Fitting an antibody to a putative pterin-4-alpha-carbinolamine dehydratase

Picture a lysine near the end of a helix, with antibody loops gathered around its long hydrocarbon stem and charged tip. It belongs to our target, a putative pterin-4-alpha-carbinolamine dehydratase, and the binder is an antibody Fv, a heavy and a light variable domain. Every structure and verdict here comes from computation, with no affinity ever measured.

The target sequence is: MEDFEKEIKDLAGWEKVENKLKKDFKFKDFIEAFSFVTRIALISEKMNHHPDITISYNSVHIDLTTHDINSVSKNDIILAGKIEELI

The starting design is: VH: EVQLVESGGGLVQPGGSLRLSCAASGFTEDDAYSNWVRQAPGKGLEWVSYISSRGSTTYYADSVKGRFTISRDNAKNSLYLQMNSLRAEDTAVYYCARESYEWVGIRHFSPMKYWGQGTLVTVSS VL: DIVMTQSPLSLPVTPGEPASISCRSSQSLLNSNGYNYLDWYLQKPGQSPQLLIYLASNRASGVPDRFSGSGSGTDFTLKISRVEAEDVGVYYCMQDYRLYTFGQGTRLEIK

Predicted starting complex, target first:
């Protein structure tokens, strides 16, 4: 059984693809999408754990992984949960 | 109204193959984790396999691992189970079951909320 | 592997009387998040299973409040406060902690 499979399954819209935990978000406009990314940045700095973020107009793509192990760690699960709390 | 409809069941000899389908309709939410659950005649429920919403993650019960393959085509709202090297003990009604997220506080959980009517697979000499 | 054991396997009940079904798991289903990953299903005669209870105690939408679930860790109970004729069928507990495993089922019948 994959590490964290139950925790990932319980994160709505997140899916493990290879070694990364991924989700796509859509917003009303660019300002809301960028504001969301800025709030993620604050959380990420506090945790010292940083996602890969792609923003295209009103769409935000988030990849979470732990580079030291090239895989999903508990910190990635925790950060995904904190990101969901911003919604 | 939401609906799941299984098809593809039938009579097959041991060692044979079948492909089951499950068609989803009426769902307004995004795709969800989906499962196959089987029930041998007169027996209890047995989970067989699940697949993640986008199909990137699959898991199988040990009894079918290596013989069965779960897949999905979200553009067609369809779930599949390819069954190879069938055995007598695979005889069962096969249900598809779709998960739905339920909120409890700030967390959400994904129980198997929606079920089809089942399709009978009989593996017999 | 997590083994789920139900008792009783057969439960005859007089209409209007309470019923209680026990489910025991071989390992704790209590996650560090504080929730017990134990669901209950009912399969009425000739029908597909239907979800009754998730996370040990939460009733699914549309399930009457005469159904309640309780328990933690390894021991869980489903109670029906007043059994009705439409409650006849087979009740399954299922662990949702590590993949899925069903109990053997409890057949509830009207006597």
């Amino acid at each position: 059984m994959e590490d964290f499979e139950k925790e990932i399954k319980d994160l709505a819209g997140w899916e493990k693809v290879e070694n990364k935990l991924k989700k796509d978000f859509k917003f009303k406009d660019f300002i809301e999408a960028f504001s969301f990314v800025t709030r993620i940045a604050l959380i990420s700095e506090k945790m010292n754990h940083h996602p890969d973020i792609t923003i295209s107009y009103n769409s935000v793509h988030i990849d979470l992984t732990t580079h030291d192990i090239n895989s999903v760690s508990k910190n990635d699960i925790i950060l995904a949960g904190k990101i969901e709390e911003l919604i | 109204e939401v609906q799941l409809v299984e098809s593809g069941g039938g009579l097959v000899q041991p060692g044979g193959s079948l492909r089951l389908s499950c068609a989803a309709s009426g769902f307004t939410e995004d795709d969800a984790y989906s499962n196959w659950v089987r029930q041998a005649p007169g027996k209890g429920l047995e989970w067989v396999s699940y697949i993640s919403s986008r199909g990137s993650t699959t898991y199988y019960a040990d009894s079918v691992k290596g013989r069965f393959t779960i897949s999905r085509d979200n553009a067609k709202n369809s779930l599949y189970l390819q069954m190879n090297s069938l055995r007598a003990e695979d005889t069962a009604v096969y249900y598809c079951a779709r998960e739905s997220y339920e909120w409890v506080g700030i967390r959400h959980f994904s129980p198997m909320k929606y079920w089809g009517q089942g399709t009978l697979v009989t593996v017999s000499s | 592997d997590i083994v789920m054991t139900q008792s009783p396997l057969s439960l005859p009940v007089t209409p209007g009387e309470p019923a209680s079904i026990s489910c025991r798991s071989s390992q704790s289903l209590l996650n560090s998040n504080g929730y017990n990953y134990l669901d209950w299903y009912l399969q009425k005669p000739g029908q597909s299973p239907q979800l009754l209870i998730y996370l040990a105690s939460n009733r699914a939408s549309g399930v009457p409040d005469r159904f309640s679930g309780s328990g933690s860790g390894t021991d869980f109970t489903l109670k029906i406060s007043r059994v009705e004729a439409e409650d006849v069928g087979v009740y399954y507990c299922m662990q949702d902690y590590r993949l899925y495993t069903f109990g053997q089922g409890t057949r509830l019948e009207i006597k």

Numbering runs sequentially along each chain. Our binder's residues are labelled heavy or light, and all others are the target's.

The lysine is K9, and it shares its helix with E5, K6 and D10. A loop through A12 then leads to a strand carrying E15 and K16. At the start, heavy Y33 and heavy Y50 lie against K9, heavy E99 forms a salt bridge with it, and light Y100 gives it a hydrogen bond. Light Y37 and light D96 meet K6, while heavy CDR-H2 surrounds E15.

We begin with heavy R54->K, heavy T57->N and light Y97->K. The predicted affinity improves over the starting design. In CDR-H2, heavy K54 keeps the arginine's packing and backbone hydrogen bond with E15, but gives up its salt bridges to E15 and D24 and its bond to the K22 backbone. Heavy N57 packs against K16 and hydrogen-bonds to its backbone, a job heavy S56 now relinquishes; the threonine only grazed the strand. Light position 97, in CDR-L3, just brushes K6 either way. Elsewhere, heavy S52 stops packing on E15, and heavy Y101 loses its bond to the K9 backbone. The asparagine's longer polar reach may help, but we cannot divide the credit. All three mutations carry forward.

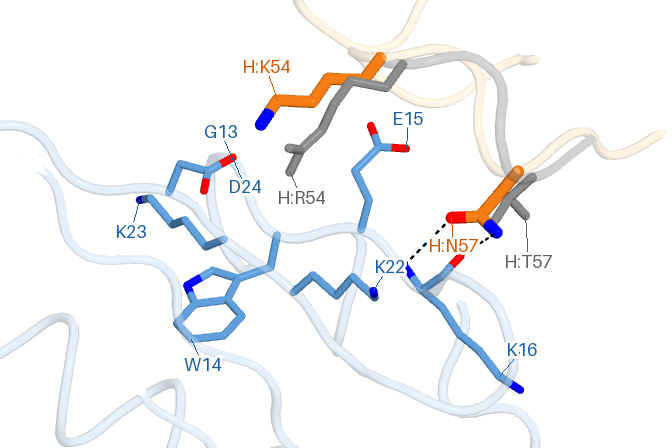
Heavy R54->K and heavy T57->N near target E15, K16, K22 and D24, with old side chains gray, new ones orange and target residues blue. Dashes in these pictures mark polar contacts in a single prediction; the description keeps to bonds found in a majority of the models.

Now take heavy H108->N, in CDR-H3. The model says it probably improves binding. The histidine rested against A12, whereas the smaller asparagine only skims D10 and A12, and heavy Y101 recovers its hydrogen bond to the K9 backbone. Perhaps removing the ring lets the loop settle better. This becomes the best design so far.

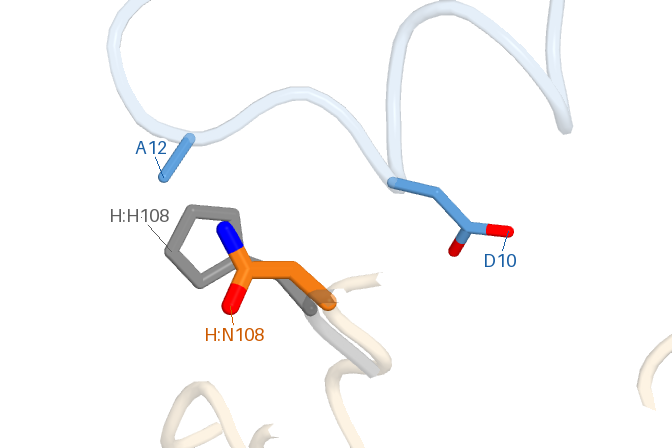
Heavy H108->N beside target D10 and A12.

The next variant pairs heavy S53->R with light D96->W. In the modelled complex, this is a strongly affinity-reducing change. Heavy S53 made a backbone hydrogen bond to E15, and light D96 held K6 through a salt bridge and a backbone bond. The variant has no dependable pose, so we cannot read new contacts. Either large side chain might crowd the interface, and we keep neither.

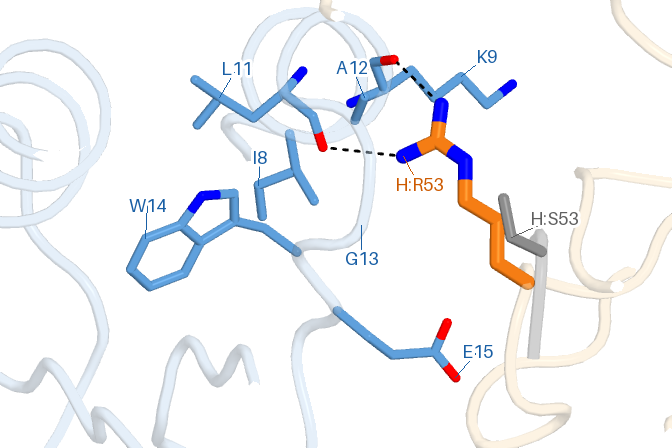
Heavy S53->R with the target stretch from I8 to E15.

Consider heavy Y33->R, in CDR-H1. There is reason to expect that it makes binding much weaker. The tyrosine packed against K9, and with arginine the model cannot place the antibody confidently. An aromatic face suits a lysine's stem, while arginine would plausibly set one positive charge against another. The tyrosine stays.

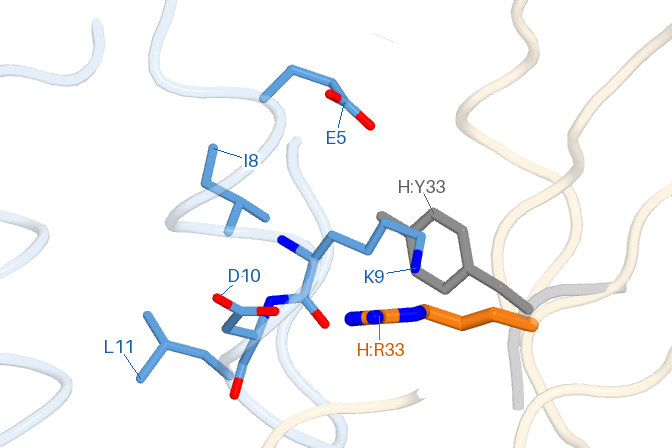
Heavy Y33->R, laid onto the earlier design's pose, near target E5, K9 and D10.

Next come heavy G55->D, heavy Y101->R and light Y37->A. Predicted affinity for the target is sharply reduced. Heavy G55 lay at the fringe of E15. Heavy Y101 bonded to the K9 backbone and covered D10 and A12, while light Y37 packed on K6 and hydrogen-bonded to D10. No reliable complex emerges. Losing two well-engaged rings could be costly, but this variant cannot single out a cause, and we set it aside.

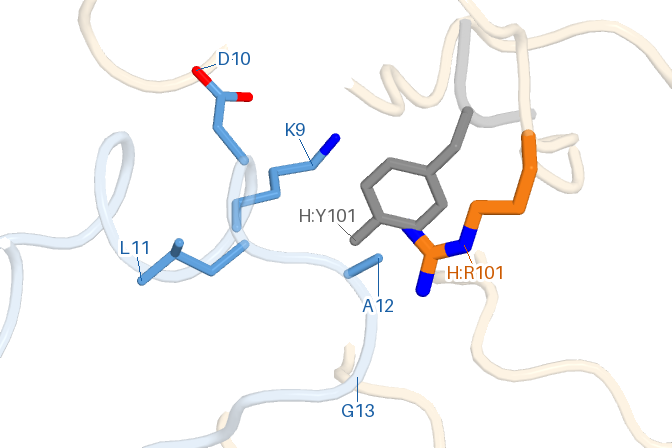
Heavy Y101->R by target K9, D10 and A12.

We turn to light S32->Y with light Y100->W. The predicted affinity falls far below that of the best design so far. Light S32, in CDR-L1, had no lasting contact, while light Y100, in CDR-L3, hydrogen-bonded to K9. Both mutations add bulk and the pose becomes uncertain, leaving the cause open. Neither is retained.

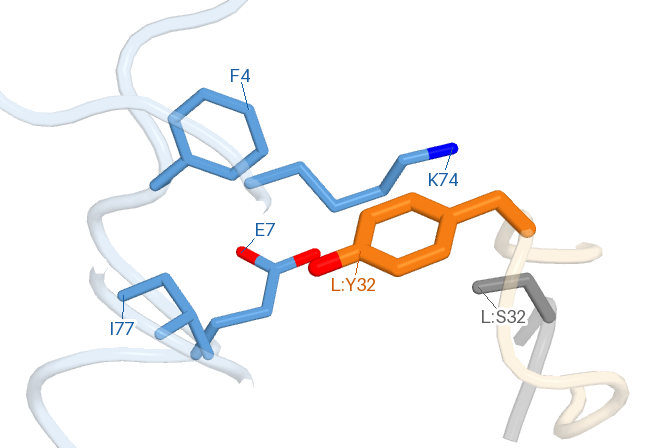
Light S32->Y with target F4, E7, K74 and I77.

What about heavy S34->T with heavy T58->K? According to the model, they probably make little difference to binding. These positions, in CDR-H1 and CDR-H2, have no steady hold on the target before or after. Heavy S52 regains its packing on E15, and light R98 picks up a salt bridge to D3, yet these extra contacts bring no clear benefit. The best design so far stands.

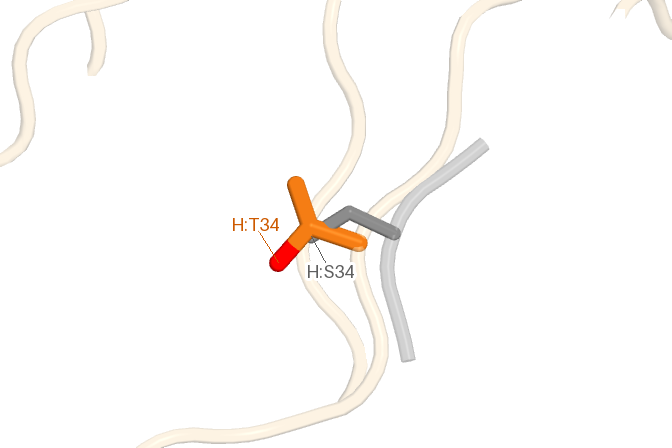
Heavy S34->T, with no target residue close enough to be drawn.

Now we try light Y37->D, in CDR-L1. For the computed complex, it is a heavily affinity-reducing mutation. The tyrosine both lay against K6 and hydrogen-bonded to D10; with aspartate, there is no trustworthy pose. An acid might seem a natural partner for K6, but it is short and could repel D10. Like the earlier alanine, it lacks the ring and hydroxyl that appear to serve both neighbours. We keep the tyrosine.

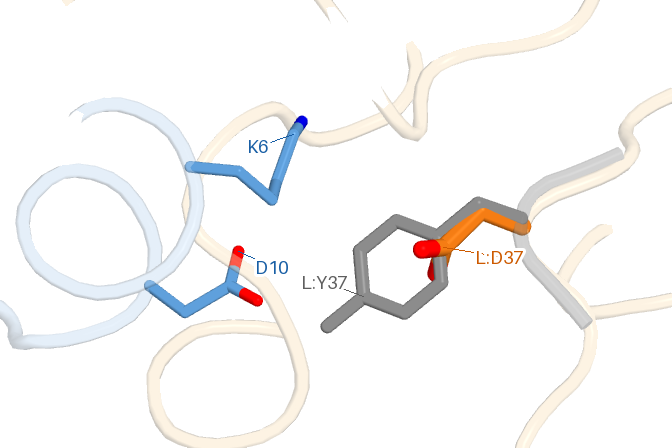
Light Y37->D, laid onto the earlier design's pose, beside target K6 and D10.

Here is light Y100->W by itself. We have reason to expect far weaker binding. The tyrosine's hydroxyl can accept a hydrogen bond from the tip of K9, whereas tryptophan is bulkier and its ring NH is a donor. That may be why no convincing pose appears. This mutation alone could account for the earlier result with light S32->Y, and we discard it.

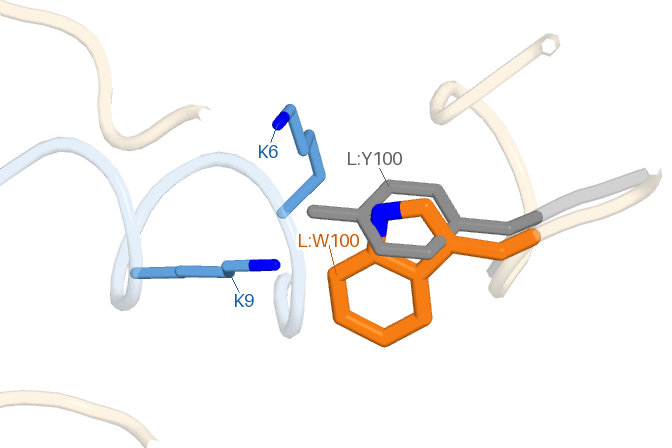
Light Y100->W near target K6 and K9.

Another variant combines heavy Y50->R, heavy S53->D and light L99->W. The computed affinity drops steeply. Heavy Y50, in CDR-H2, packed on E5 and K9 and hydrogen-bonded to E5. Heavy S53 bonded to E15 through the backbone, and light L99, in CDR-L3, only grazed E5. With the pose unresolved, we can only suspect the lost ring, like charges near K9 or E15, or crowding by tryptophan. None goes forward.

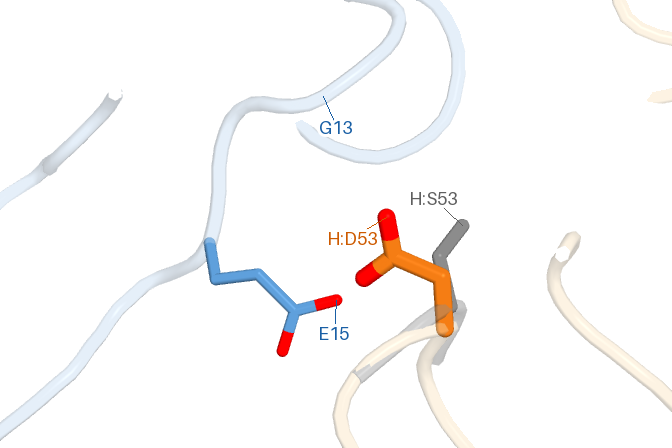
Heavy S53->D, laid onto the earlier design's pose, near target G13 and E15.

Take heavy G55->D on its own. The prediction is a large decline from the best design so far. The glycine made only glancing contact with E15, yet the variant has no credible pose, so direct contacts explain little. Glycine may allow a turn that CDR-H2 needs, or the added acid may be unwelcome in a loop that holds a glutamate. The glycine remains.

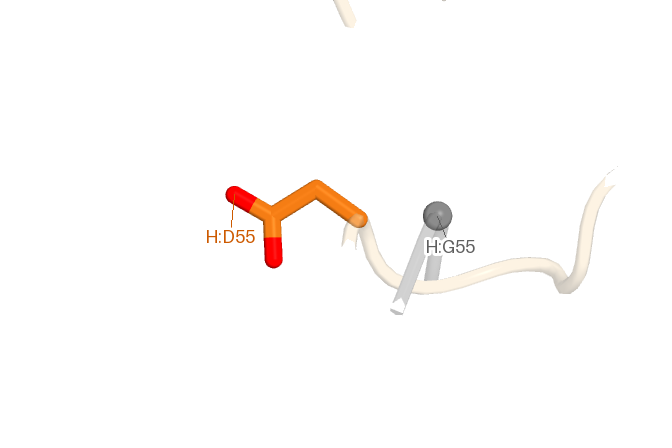
Heavy G55->D, with no target residue near enough to be shown.

We move to heavy E99->D with heavy P111->I, both in CDR-H3. Together they probably strengthen binding, as modelled. The shorter acid keeps the salt bridge to K9, and heavy position 111 has no steady target contact before or after. Their neighbours adjust: heavy F109 now packs on D10, and heavy S110 packs on K9 and moves its backbone hydrogen bond from K9 to D10. Heavy Y50 lets go of E5. A shorter acid, release from proline's constraint, or both may seat the loop better. We carry both forward.

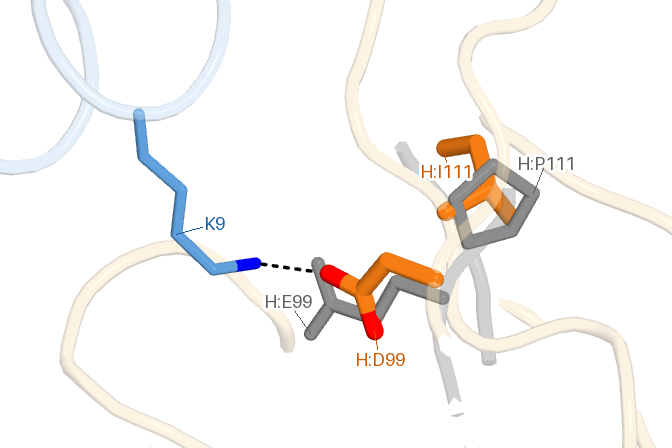
Heavy E99->D and heavy P111->I with target K9.

Now consider heavy F109->S, heavy S110->F and light N31->D. In the predicted complex, this variant is strongly affinity-reducing. In CDR-H3, heavy S109 trades packing on D10 for hydrogen bonds to K6 and D10. Heavy F110 packs on K9 and A12 and makes backbone bonds to K6 and D10. In CDR-L1, light N31's hydrogen bond to E7 gives way to an acid facing an acid. The pose shifts, and heavy Y50 loses its packing on K9, heavy Y101 its bond to the K9 backbone, and light Y37 its bond to D10. The new contacts seem poor compensation for those anchors, and we adopt none of the three.

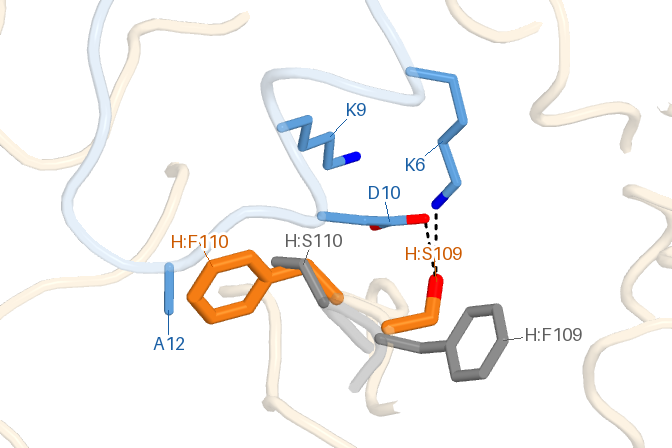
Heavy S110->F and heavy F109->S among target K6, K9, D10 and A12.

Next we have light N31->S with light D96->T. There is reason to expect that these make binding stronger. Light S31 drops the hydrogen bond to E7. Light T96 only brushes K6, where the aspartate had a backbone bond to K6 and salt bridges to K6 and K9. Meanwhile, heavy Y50 regains its packing and hydrogen bond with E5, and heavy S110 gains a hydrogen bond to K9. Loosening these light-chain ties may let the heavy chain sit better, though neither mutation is tested alone. This is the new best design so far.

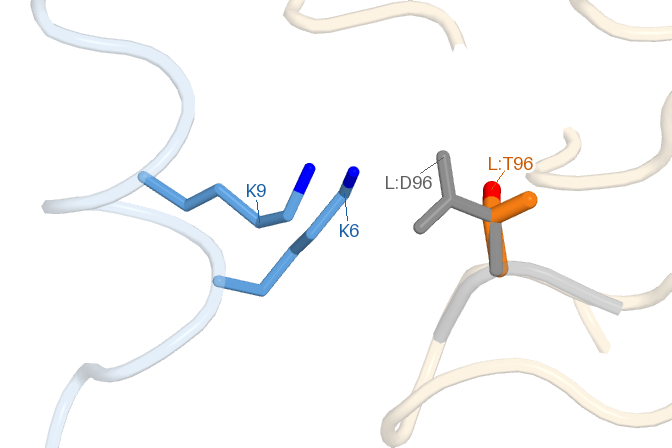
Light D96->T near target K6 and K9.

Then there is heavy N57->S with heavy K113->D. Predicted affinity for the target is reduced. The serine merely skirts E15 and K16, losing the asparagine's bond to the K16 backbone. Heavy position 113, in CDR-H3, makes no steady contact with either charge. Heavy D31 gains contacts with A12 and G13, and heavy S53 a hydrogen bond to E15, evidently without making up the difference. The result fits a useful role for asparagine, although the charge reversal could also matter. We keep neither mutation.

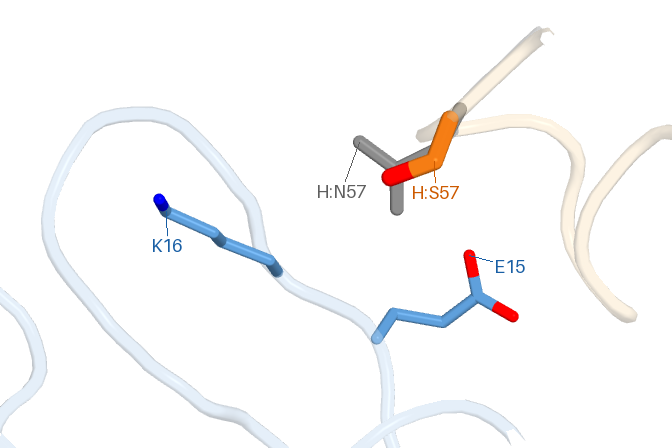
Heavy N57->S beside target E15 and K16.

The best design overall therefore carries heavy R54->K, T57->N, E99->D, H108->N and P111->I, with light N31->S, D96->T and Y97->K. It is predicted to bind far better than the start, and its modelled interface is confident.

Its sequence is: VH: EVQLVESGGGLVQPGGSLRLSCAASGFTEDDAYSNWVRQAPGKGLEWVSYISSKGSNTYYADSVKGRFTISRDNAKNSLYLQMNSLRAEDTAVYYCARDSYEWVGIRNFSIMKYWGQGTLVTVSS VL: DIVMTQSPLSLPVTPGEPASISCRSSQSLLSSNGYNYLDWYLQKPGQSPQLLIYLASNRASGVPDRFSGSGSGTDFTLKISRVEAEDVGVYYCMQTKRLYTFGQGTRLEIK

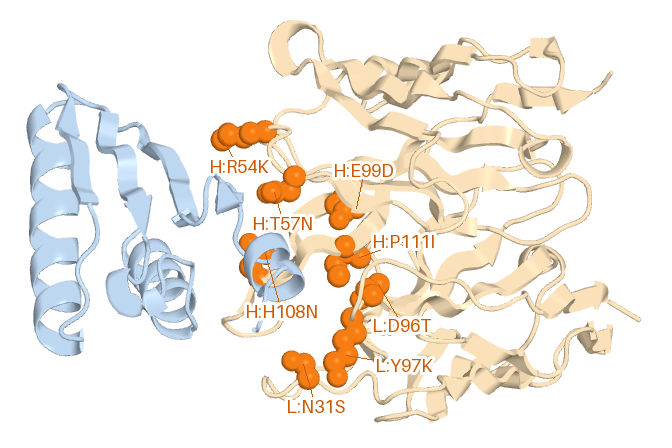
The whole final complex, with the target pale blue, the binder pale orange, and side chains that differ from the start as orange spheres.

So what does this target want? The predictions favor enclosing K9 with tyrosines at heavy 33 and 50, an acid at heavy 99, and hydroxyls from heavy S110 and light Y100. They favor tyrosine at light 37 to span K6 and D10, with heavy Y101 and heavy F109 covering D10 and its surroundings, and heavy Y50 and heavy Y59 against E5. Along the strand, they favor the serines of CDR-H2 around E15, glycine at heavy 55, and probably asparagine at heavy 57 to reach the K16 backbone. At heavy 108, asparagine is preferred to histidine.

They argue against swapping the anchoring tyrosines for charged residues, enlarging light Y100 to tryptophan, or putting an acid at heavy 55. Salt bridges from heavy 54 and light 96 appear dispensable, so the predictions give little reason to chase every charge on the target, and much reason to preserve the fit around K9 and E15.